Our target is an archaeal ribosomal-protein-alanine N-acetyltransferase.

Target sequence: MIRKAKMQDLEELCRIEKLCFKRERYSKEFIFHLLESPDIYSFVFEENKRIVGSVIISFHRNTARIISIAVHPSHRKKRIGKKLLDSAEEKAKQSNIRSIVLEVSTENKDAVKFYLSNKYKIAGLIKDYYGAGRDAYRMSKKL

Starting minibinder: MSLVEQLEEVLDRIEEAGEEQGVDEGLLEPLLDELRQQIEEVKNTEDPEERERIARGYLRRARRIARNVAEEGNVLPFLAR

A model of the two together, with the target as the first chain:
């Protein structure tokens, strides 16, 4: 079940962050700030009263951007990521935003494949986006 | 000026631009900390060719951040995964 994230989800969100990311992991304090920000919207996939996935999307001026999407490794089900992404896209539509952008490591082939299969396209390549030698694709989808 | 000095100067510009744009310090400070760690990595890289390569890459990233903060007041793309 998809629902809006709440501040009480903080510990569960930290747990998923730890399981899904080895580098540049968001701190508990940073996740707290994301949840408090009025321009940031977060949705969680809840199953058996546990959070097994999350998506964070930001609105800035007239641009929607996917900040993070994560699914618990042990609960990888065929459509959890897509359902989270659909919820983020629906929130953008409700705010009259007609496109979503994101950056993803060119080396993260699974994430690139995931976005491509959901009708995102590669709009550009950004050298050294994450640091020396760590390039990103800019991807976008018209809603 | 050296690449390290250029990196330090750009970091100062990001901090100044973030203040001028009213960027939430809770969002900006993690980015500044990352940049400081990157500067230390450059300083601790002994191979001159590798040191120059990583310094130029980090400088490119830092300049991109500085421009986006100054023009958009937004740091989140650079903290995204």
């Amino acid at each position: 079940m998809i629902r809006k994230a709440k501040m009480q989800d903080l510990e569960e969100l930290c747990r998923i962050e730890k399981l899904c990311f080895k580098r540049e992991r968001y701190s508990k304090e940073f996740i707290f700030h994301l949840l408090e920000s009025p321009d940031i919207y977060s949705f969680v996939f809840e199953e058996n009263k546990r959070i097994v996935g999350s998506v964070i999307i930001s609105f800035h001026r007239n641009t929607a951007r996917i900040i993070s999407i994560a699914v618990h490794p042990s609960h990888r089900k065929k459509r959890i990521g897509k359902k989270l992404l659909d919820s983020a896209e629906e929130k953008a539509k409700q705010s009259n935003i007609r496109s979503i952008v994101l950056e993803v490591s060119t080396e993260n082939k699974d994430a690139v494949k995931f976005y491509l299969s959901n009708k995102y396209k590669i709009a550009g390549l950004i050298k050294d986006y994450y640091g020396a030698g760590r390039d990103a694709y800019r991807m976008s989808k018209k809603l | 000026m050296s690449l390290v000095e250029q990196l330090e100067e750009v970091l100062d510009r990001i901090e100044e631009a973030g203040e001028e744009q009213g960027v939430d310090e809770g969002l900006l400070e993690p980015l500044l900390d990352e940049l400081r760690q990157q500067i230390e990595e450059v300083k601790n890289t002994e191979d001159p060719e590798e040191r120059e390569r990583i310094a130029r890459g980090y400088l490119r990233r830092a300049r991109r951040i500085a421009r986006n903060v100054a023009e958009e007041g937004n740091v989140l793309p650079f903290l995204a995964r």

Every structure and every effect on binding here comes from a prediction model, so treat them as plausible guesses rather than measurements.

## Step 1: Phe78

We begin with the binder swap Phe78→Leu, and predicted affinity declines relative to the parent, our best design so far. Phe78, in the binder's tail loop, rests against the target's Tyr129, which leucine only grazes. Binder Glu72 also loses its salt bridge to target Arg61. A broad ring probably covers that tyrosine better, and we keep the parent.

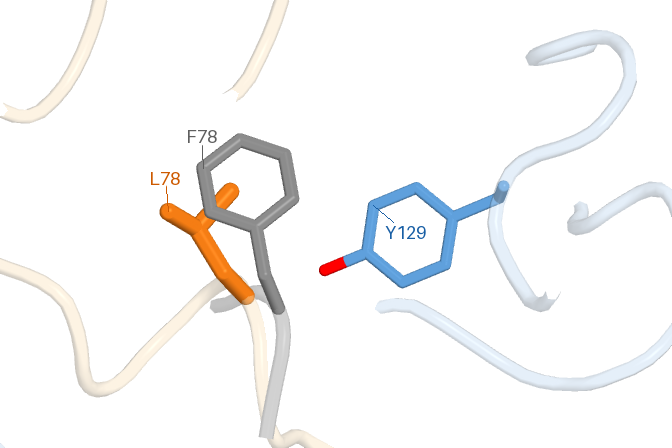
Phe78→Leu beside target Tyr129, with the old side chain gray, the new one orange and target residues blue. These views use one predicted model apiece and draw its polar contacts as dashes; the text goes by what most predictions agree on, which may be fewer bonds.

## Step 2: Arg81

Taken on its own, Arg81→Met appears to disfavor binding strongly in the model, which can no longer place the binder reliably. Look at what this terminal arginine does on the target: it forms a salt bridge with Glu17, lies against Phe21 and Tyr26, and hydrogen-bonds to the backbones of Glu24 and Ile67. Methionine is long but uncharged, so it presumably cannot anchor the tail there.

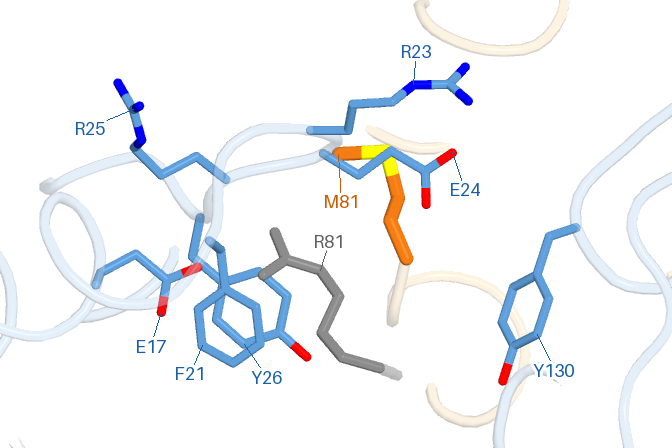
Arg81→Met, overlaid on the parent's pose, among target Glu17, Phe21, Glu24 and Tyr26.

## Step 3: Leu27, Pro30, Arg64 and Phe78

The binder with Leu27→Glu, Pro30→Arg, Arg64→Met and Phe78→Ile is predicted to be a far weaker hit, with no dependable pose. In the parent, helix 2 sets Leu27 against target Phe30, with Pro30 just in reach. Arg64, on helix 3, lies along target Ile126 and Tyr129 and hydrogen-bonds to the Lys127 backbone, while Phe78 also covers Tyr129. With so much disturbed, we cannot blame any one swap.

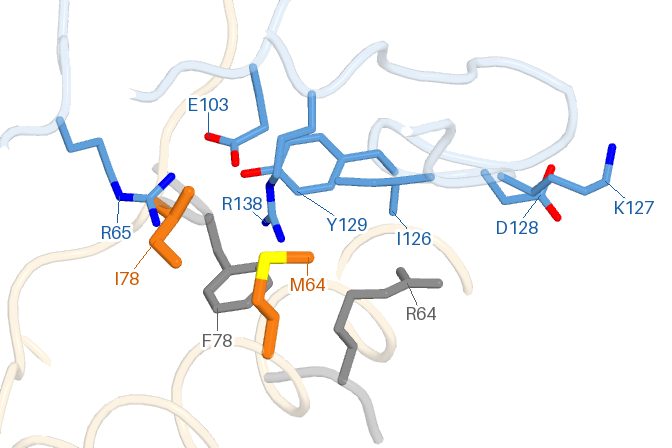
Arg64→Met and Phe78→Ile near target Ile126, Lys127 and Tyr129.

## Step 4: Glu34 and Arg61

In silico, affinity falls with Glu34→Leu and Arg61→Met. The first swap removes a negative charge near target Glu24, which sounds helpful, though the leucine finds no lasting contact. On helix 3, binder Arg61 lies against target Tyr129 and Tyr130 and hydrogen-bonds to the Tyr129 backbone; methionine merely brushes that loop. That loss may outweigh any relief from repulsion.

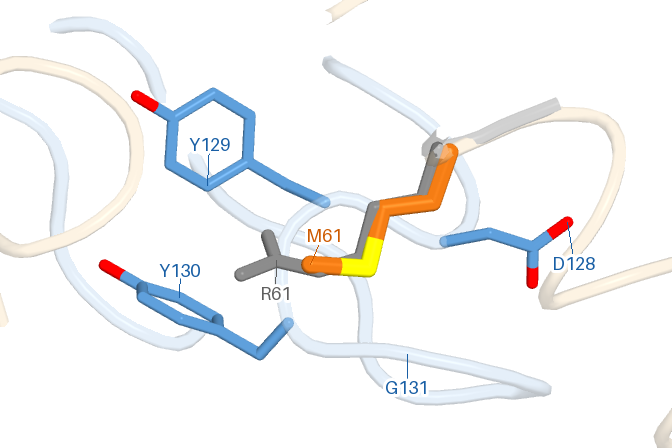
Arg61→Met beside the target loop from Asp128 to Gly131.

## Step 5: Asn74

By itself, Asn74→His appears binding-neutral in the prediction. Either residue at this tail position leans on target His60. Elsewhere we see a trade: binder Leu76 and Leu79 gain contact with target Ser58 and Ile67, respectively, while binder Arg64 leaves target Tyr129 and Arg81 loses its backbone partners. These shifts may cancel, and the parent stays.

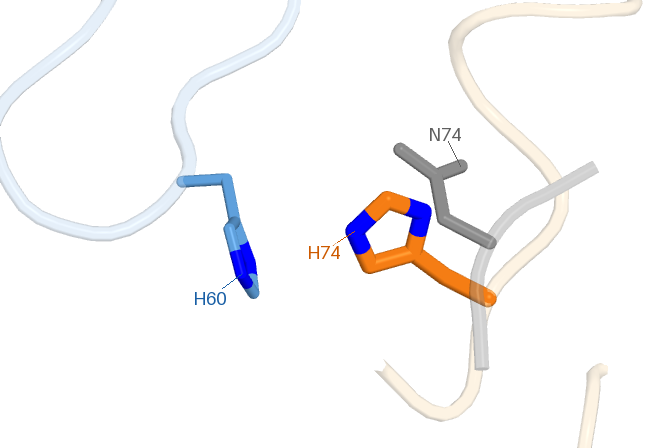
Asn74→His next to target His60.

## Step 6: Gly57 and Arg81

With Gly57→Tyr and Arg81→Lys, we get a much weaker predicted hit and no trustworthy pose. Gly57, on helix 3, sits just within reach of target Asp128 and Ala132, where a tyrosine may not fit. Lysine keeps the charge at position 81 but lacks arginine's flat, hydrogen-bonding guanidinium group. Either swap could be responsible.

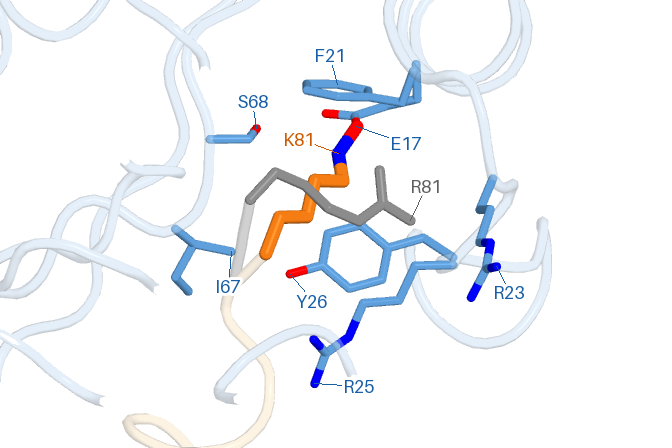
Arg81→Lys among target Glu17, Phe21, Tyr26 and Ile67.

## Step 7: Arg64

The Arg64→Pro variant's computed affinity drops sharply, and its placement becomes uncertain. Proline cannot reproduce arginine's reach across target Ile126 and Tyr129 or its hydrogen bond to the Lys127 backbone. It also tends to break helices, so we may be seeing damage to helix 3 as well as lost contacts.

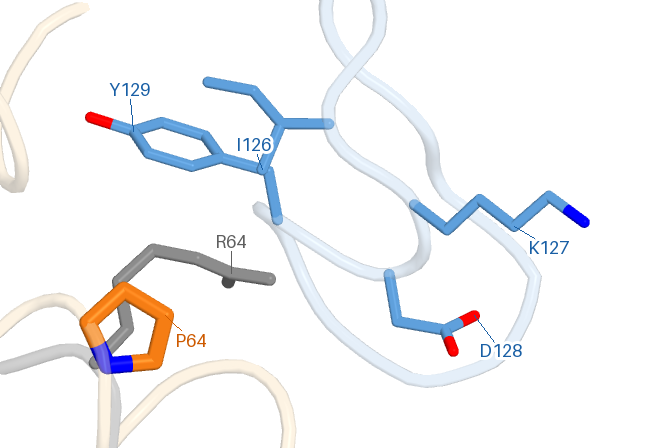
Arg64→Pro facing target Ile126 through Tyr129.

## Step 8: Leu27 and Arg51

Taken together, Leu27→Phe and Arg51→Lys appear to favor binding strongly in the model. Leucine reaches only target Phe30, but phenylalanine spreads across Phe30, His33, Leu34, Ser37 and Ile40, a largely nonpolar patch. Binder Arg60 also settles against target Asp128. Position 51 makes no sustained contact either way, so the ring is the likelier cause, though the swaps are not separated. Both go into the new parent.

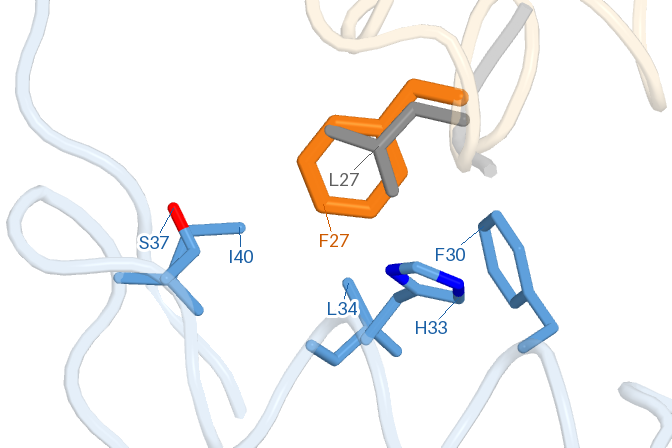
Leu27→Phe against target Phe30, His33, Leu34, Ser37 and Ile40.

## Step 9: Phe27 and Arg61

The binder carrying Phe27→Asp and Arg61→Val is a far weaker predicted hit, and the model finds no convincing pose. Aspartate offers a small, charged group to the greasy patch around target Phe30. Valine lacks the length and hydrogen-bond donors that binder Arg61 uses at target Tyr129 and Tyr130. Both plausibly cost us something.

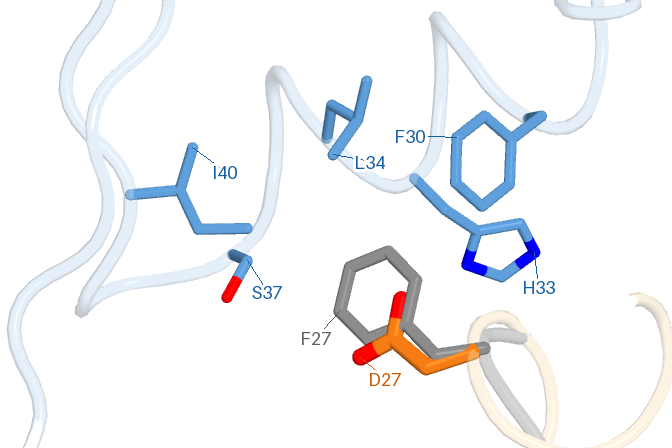
Phe27→Asp, overlaid on the parent's pose, near target Phe30, His33, Leu34 and Ile40.

## Step 10: Arg64 and Pro77

Modelled affinity declines steeply with Arg64→Glu and Pro77→Tyr. In the tail, tyrosine preserves proline's contact with target Arg65 and its backbone hydrogen bond to target Tyr129. Glutamate, however, holds none of Arg64's contacts, and binder Arg60, Arg61 and Glu72 each loosen their grip. That points toward position 64, without clearing the tyrosine.

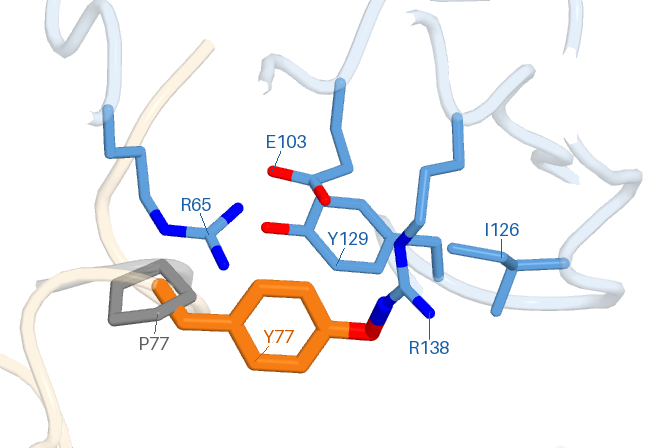
Pro77→Tyr near target Arg65, Glu103 and Tyr129.

## Step 11: Glu72

On its own, Glu72→Leu is predicted to disfavor binding heavily. This helix 3 glutamate forms a salt bridge with target Arg61, and its backbone hydrogen-bonds to target His60. With leucine, both disappear. Binder Asn74 also leaves His60, and Phe27 leaves target Ser37, suggesting that the charge pair helps seat more than its own corner.

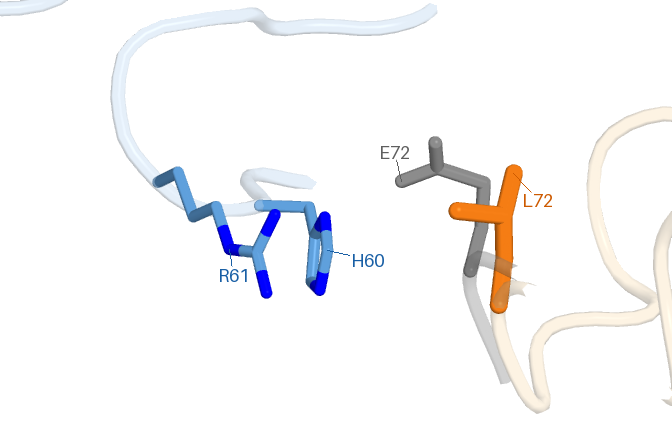
Glu72→Leu beside target His60 and Arg61.

## Step 12: Gln38 and Pro77

The binder with Gln38→Asn and Pro77→Val comes out as a much weaker predicted hit. Shortening Gln38, on helix 2, removes a faint contact with target Tyr130, while valine keeps proline's contacts. Binder Leu76 gains target Leu34 and Ile67, and binder Arg60 slips off target Lys127. These changes hardly explain so large a drop; perhaps proline's rigidity helps shape the tail.

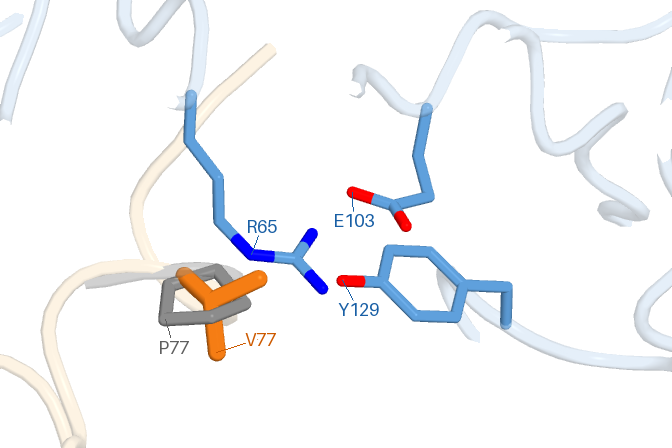
Pro77→Val near target Arg65, Glu103 and Tyr129.

## Step 13: Asn74

In silico, the Asn74→Thr variant's affinity is on par with the parent's. Threonine makes lighter contact with target His60, while binder Glu71 gains a backbone hydrogen bond to target Arg61. Together with the histidine result, this suggests a tolerant position. We keep asparagine.

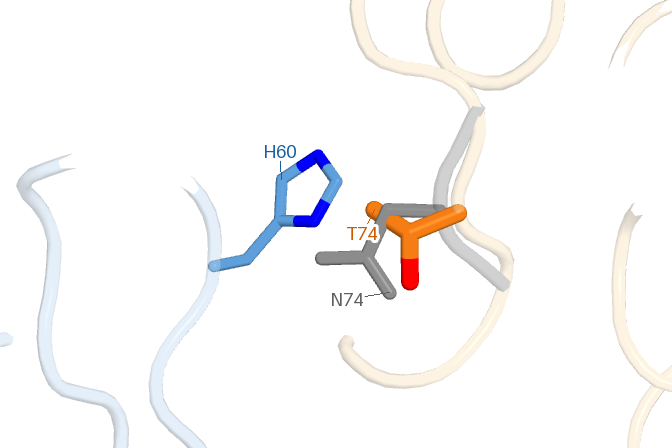
Asn74→Thr next to target His60.

## Step 14: Glu72

Taken alone, Glu72→Tyr appears to disfavor binding in the model. The backbone hydrogen bond to target His60 survives, and the ring lies against target Arg61, but the salt bridge is gone. Keeping some contact may be why tyrosine costs less than leucine, though neither matches the negative charge.

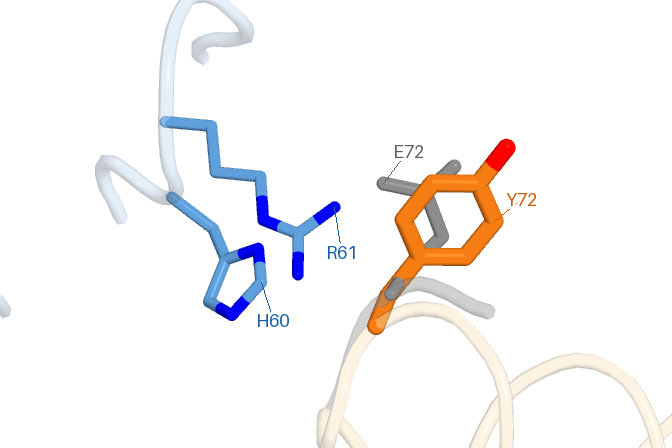
Glu72→Tyr beside target His60 and Arg61.

## Step 15: Phe27

The binder with Phe27→Val is predicted to be a far weaker hit. Valine still meets target Phe30 but gives up His33, Leu34, Ser37 and Ile40. This single swap tells us that being hydrophobic is probably not enough here: the side chain needs the size to span the patch.

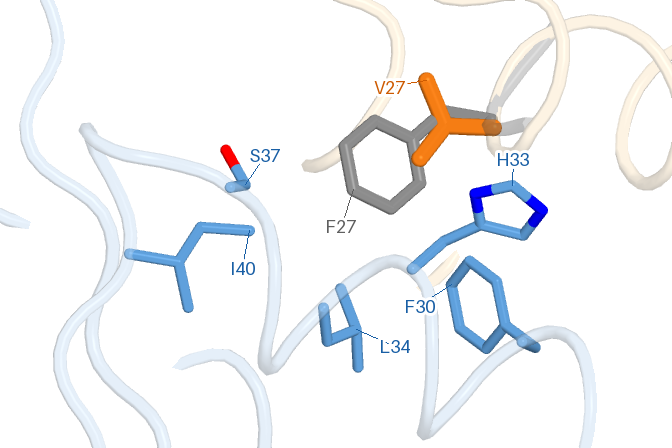
Phe27→Val facing target Phe30, His33, Leu34, Ser37 and Ile40.

## Step 16: Pro30, Arg64, Glu71 and Leu79

Computed affinity declines with Pro30→Leu, Arg64→Asp, Glu71→Ser and Leu79→Phe. Leu30 settles on target Glu29 and Phe30, and position 71 still only skims target Arg61. Phe79 retains leucine's contact with target Phe30 and its backbone hydrogen bond to target Tyr26. Binder Glu72 and Ala80 gain backbone hydrogen bonds, but Phe27 loses target Ser37, and Asp64 scarcely reaches target Ile126 and Lys127. Losing Arg64 is a plausible cause, and we carry nothing forward.

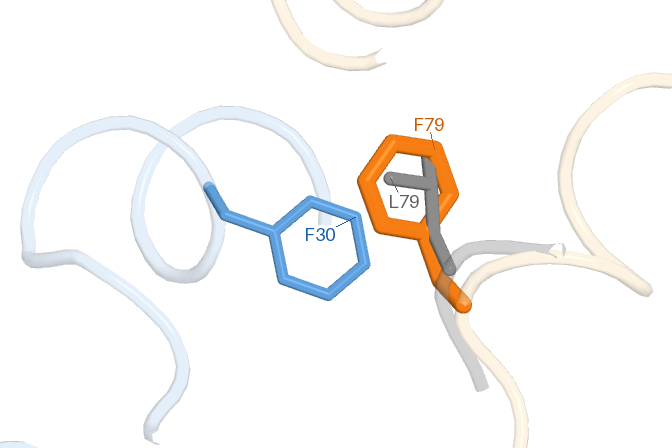
Leu79→Phe beside target Phe30.

## Step 17: Leu79

Taken on its own, Leu79→Phe appears to favor binding in the prediction. This tail residue keeps the same target partners, Tyr26 and Phe30, but its neighbors gain: Ala80's backbone hydrogen-bonds to target Tyr130, and Arg81 rests against target Ser68. Glu72 adds a backbone hydrogen bond to target Arg61. The larger ring may seat the tail better, a benefit apparently masked in step 16. This becomes the parent.

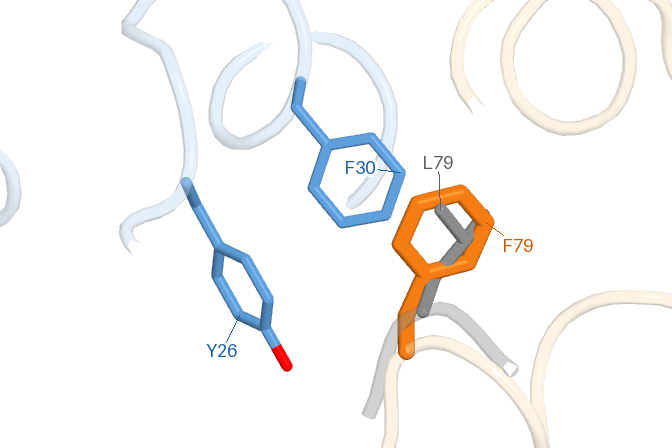
Leu79→Phe with target Tyr26 and Phe30.

## Step 18: Glu15, Ile54, Tyr58 and Asn68

The binder with Glu15→Val, Ile54→Leu, Tyr58→Asn and Asn68→Tyr is a stronger predicted hit. Position 15, on helix 1, stays clear of the target. On helix 3, Leu54 keeps the contact with target Ala132, Asn58 trades packing on target Gly131 and Ala132 for a hydrogen bond to the Ala132 backbone, and Tyr68 brushes target His60 and Arg65.

Binder Gln38 also gains a hydrogen bond to the target's Tyr130 backbone, while Glu72 loses its backbone bond to target Arg61. Polar partners may suit this loop's exposed backbone, but no single swap can take the credit. We keep all four.

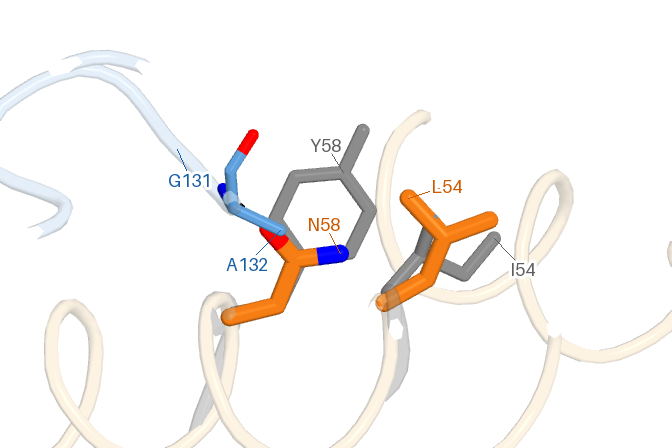
Tyr58→Asn and Ile54→Leu beside target Gly131 and Ala132.

## The resulting design

That gives us our best design, combining steps 8, 17 and 18. It has a confidently modelled interface and is predicted to bind far better than the start.

Final sequence: MSLVEQLEEVLDRIVEAGEEQGVDEGFLEPLLDELRQQIEEVKNTEDPEEKERLARGNLRRARRIARYVAEEGNVLPFFAR

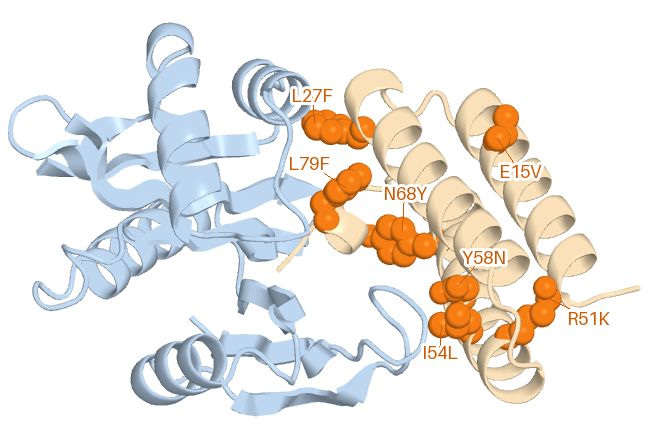
The whole final complex, with the target pale blue, the binder pale orange and side chains that differ from the start as orange spheres.

## What this target wants

So what do the predictions favor? Around target Phe30, they favor large aromatic side chains: phenylalanine at binder position 27 to span the patch, and another at 79. In the tail, they favor Phe78 against target Tyr129, and above all Arg81, pairing with target Glu17 beside Phe21 and Tyr26.

Along the target's Ile126 to Ala132 stretch, they favor long side chains that both pack and donate hydrogen bonds to the backbone, namely binder Arg61 and Arg64, though most of that evidence comes from combined swaps. Binder Arg60 pairs with target Asp128, and Gln38 and Asn58 add backbone-directed hydrogen bonds. Opposite target Arg61, the preference is for glutamate at binder position 72.

Binder position 74 looks forgiving, while Pro77 is safest left alone, although its replacements are never tested singly. The predictions argue against a small or acidic residue at 27, proline or an acid at 64, and giving up the charge at 72 or 81.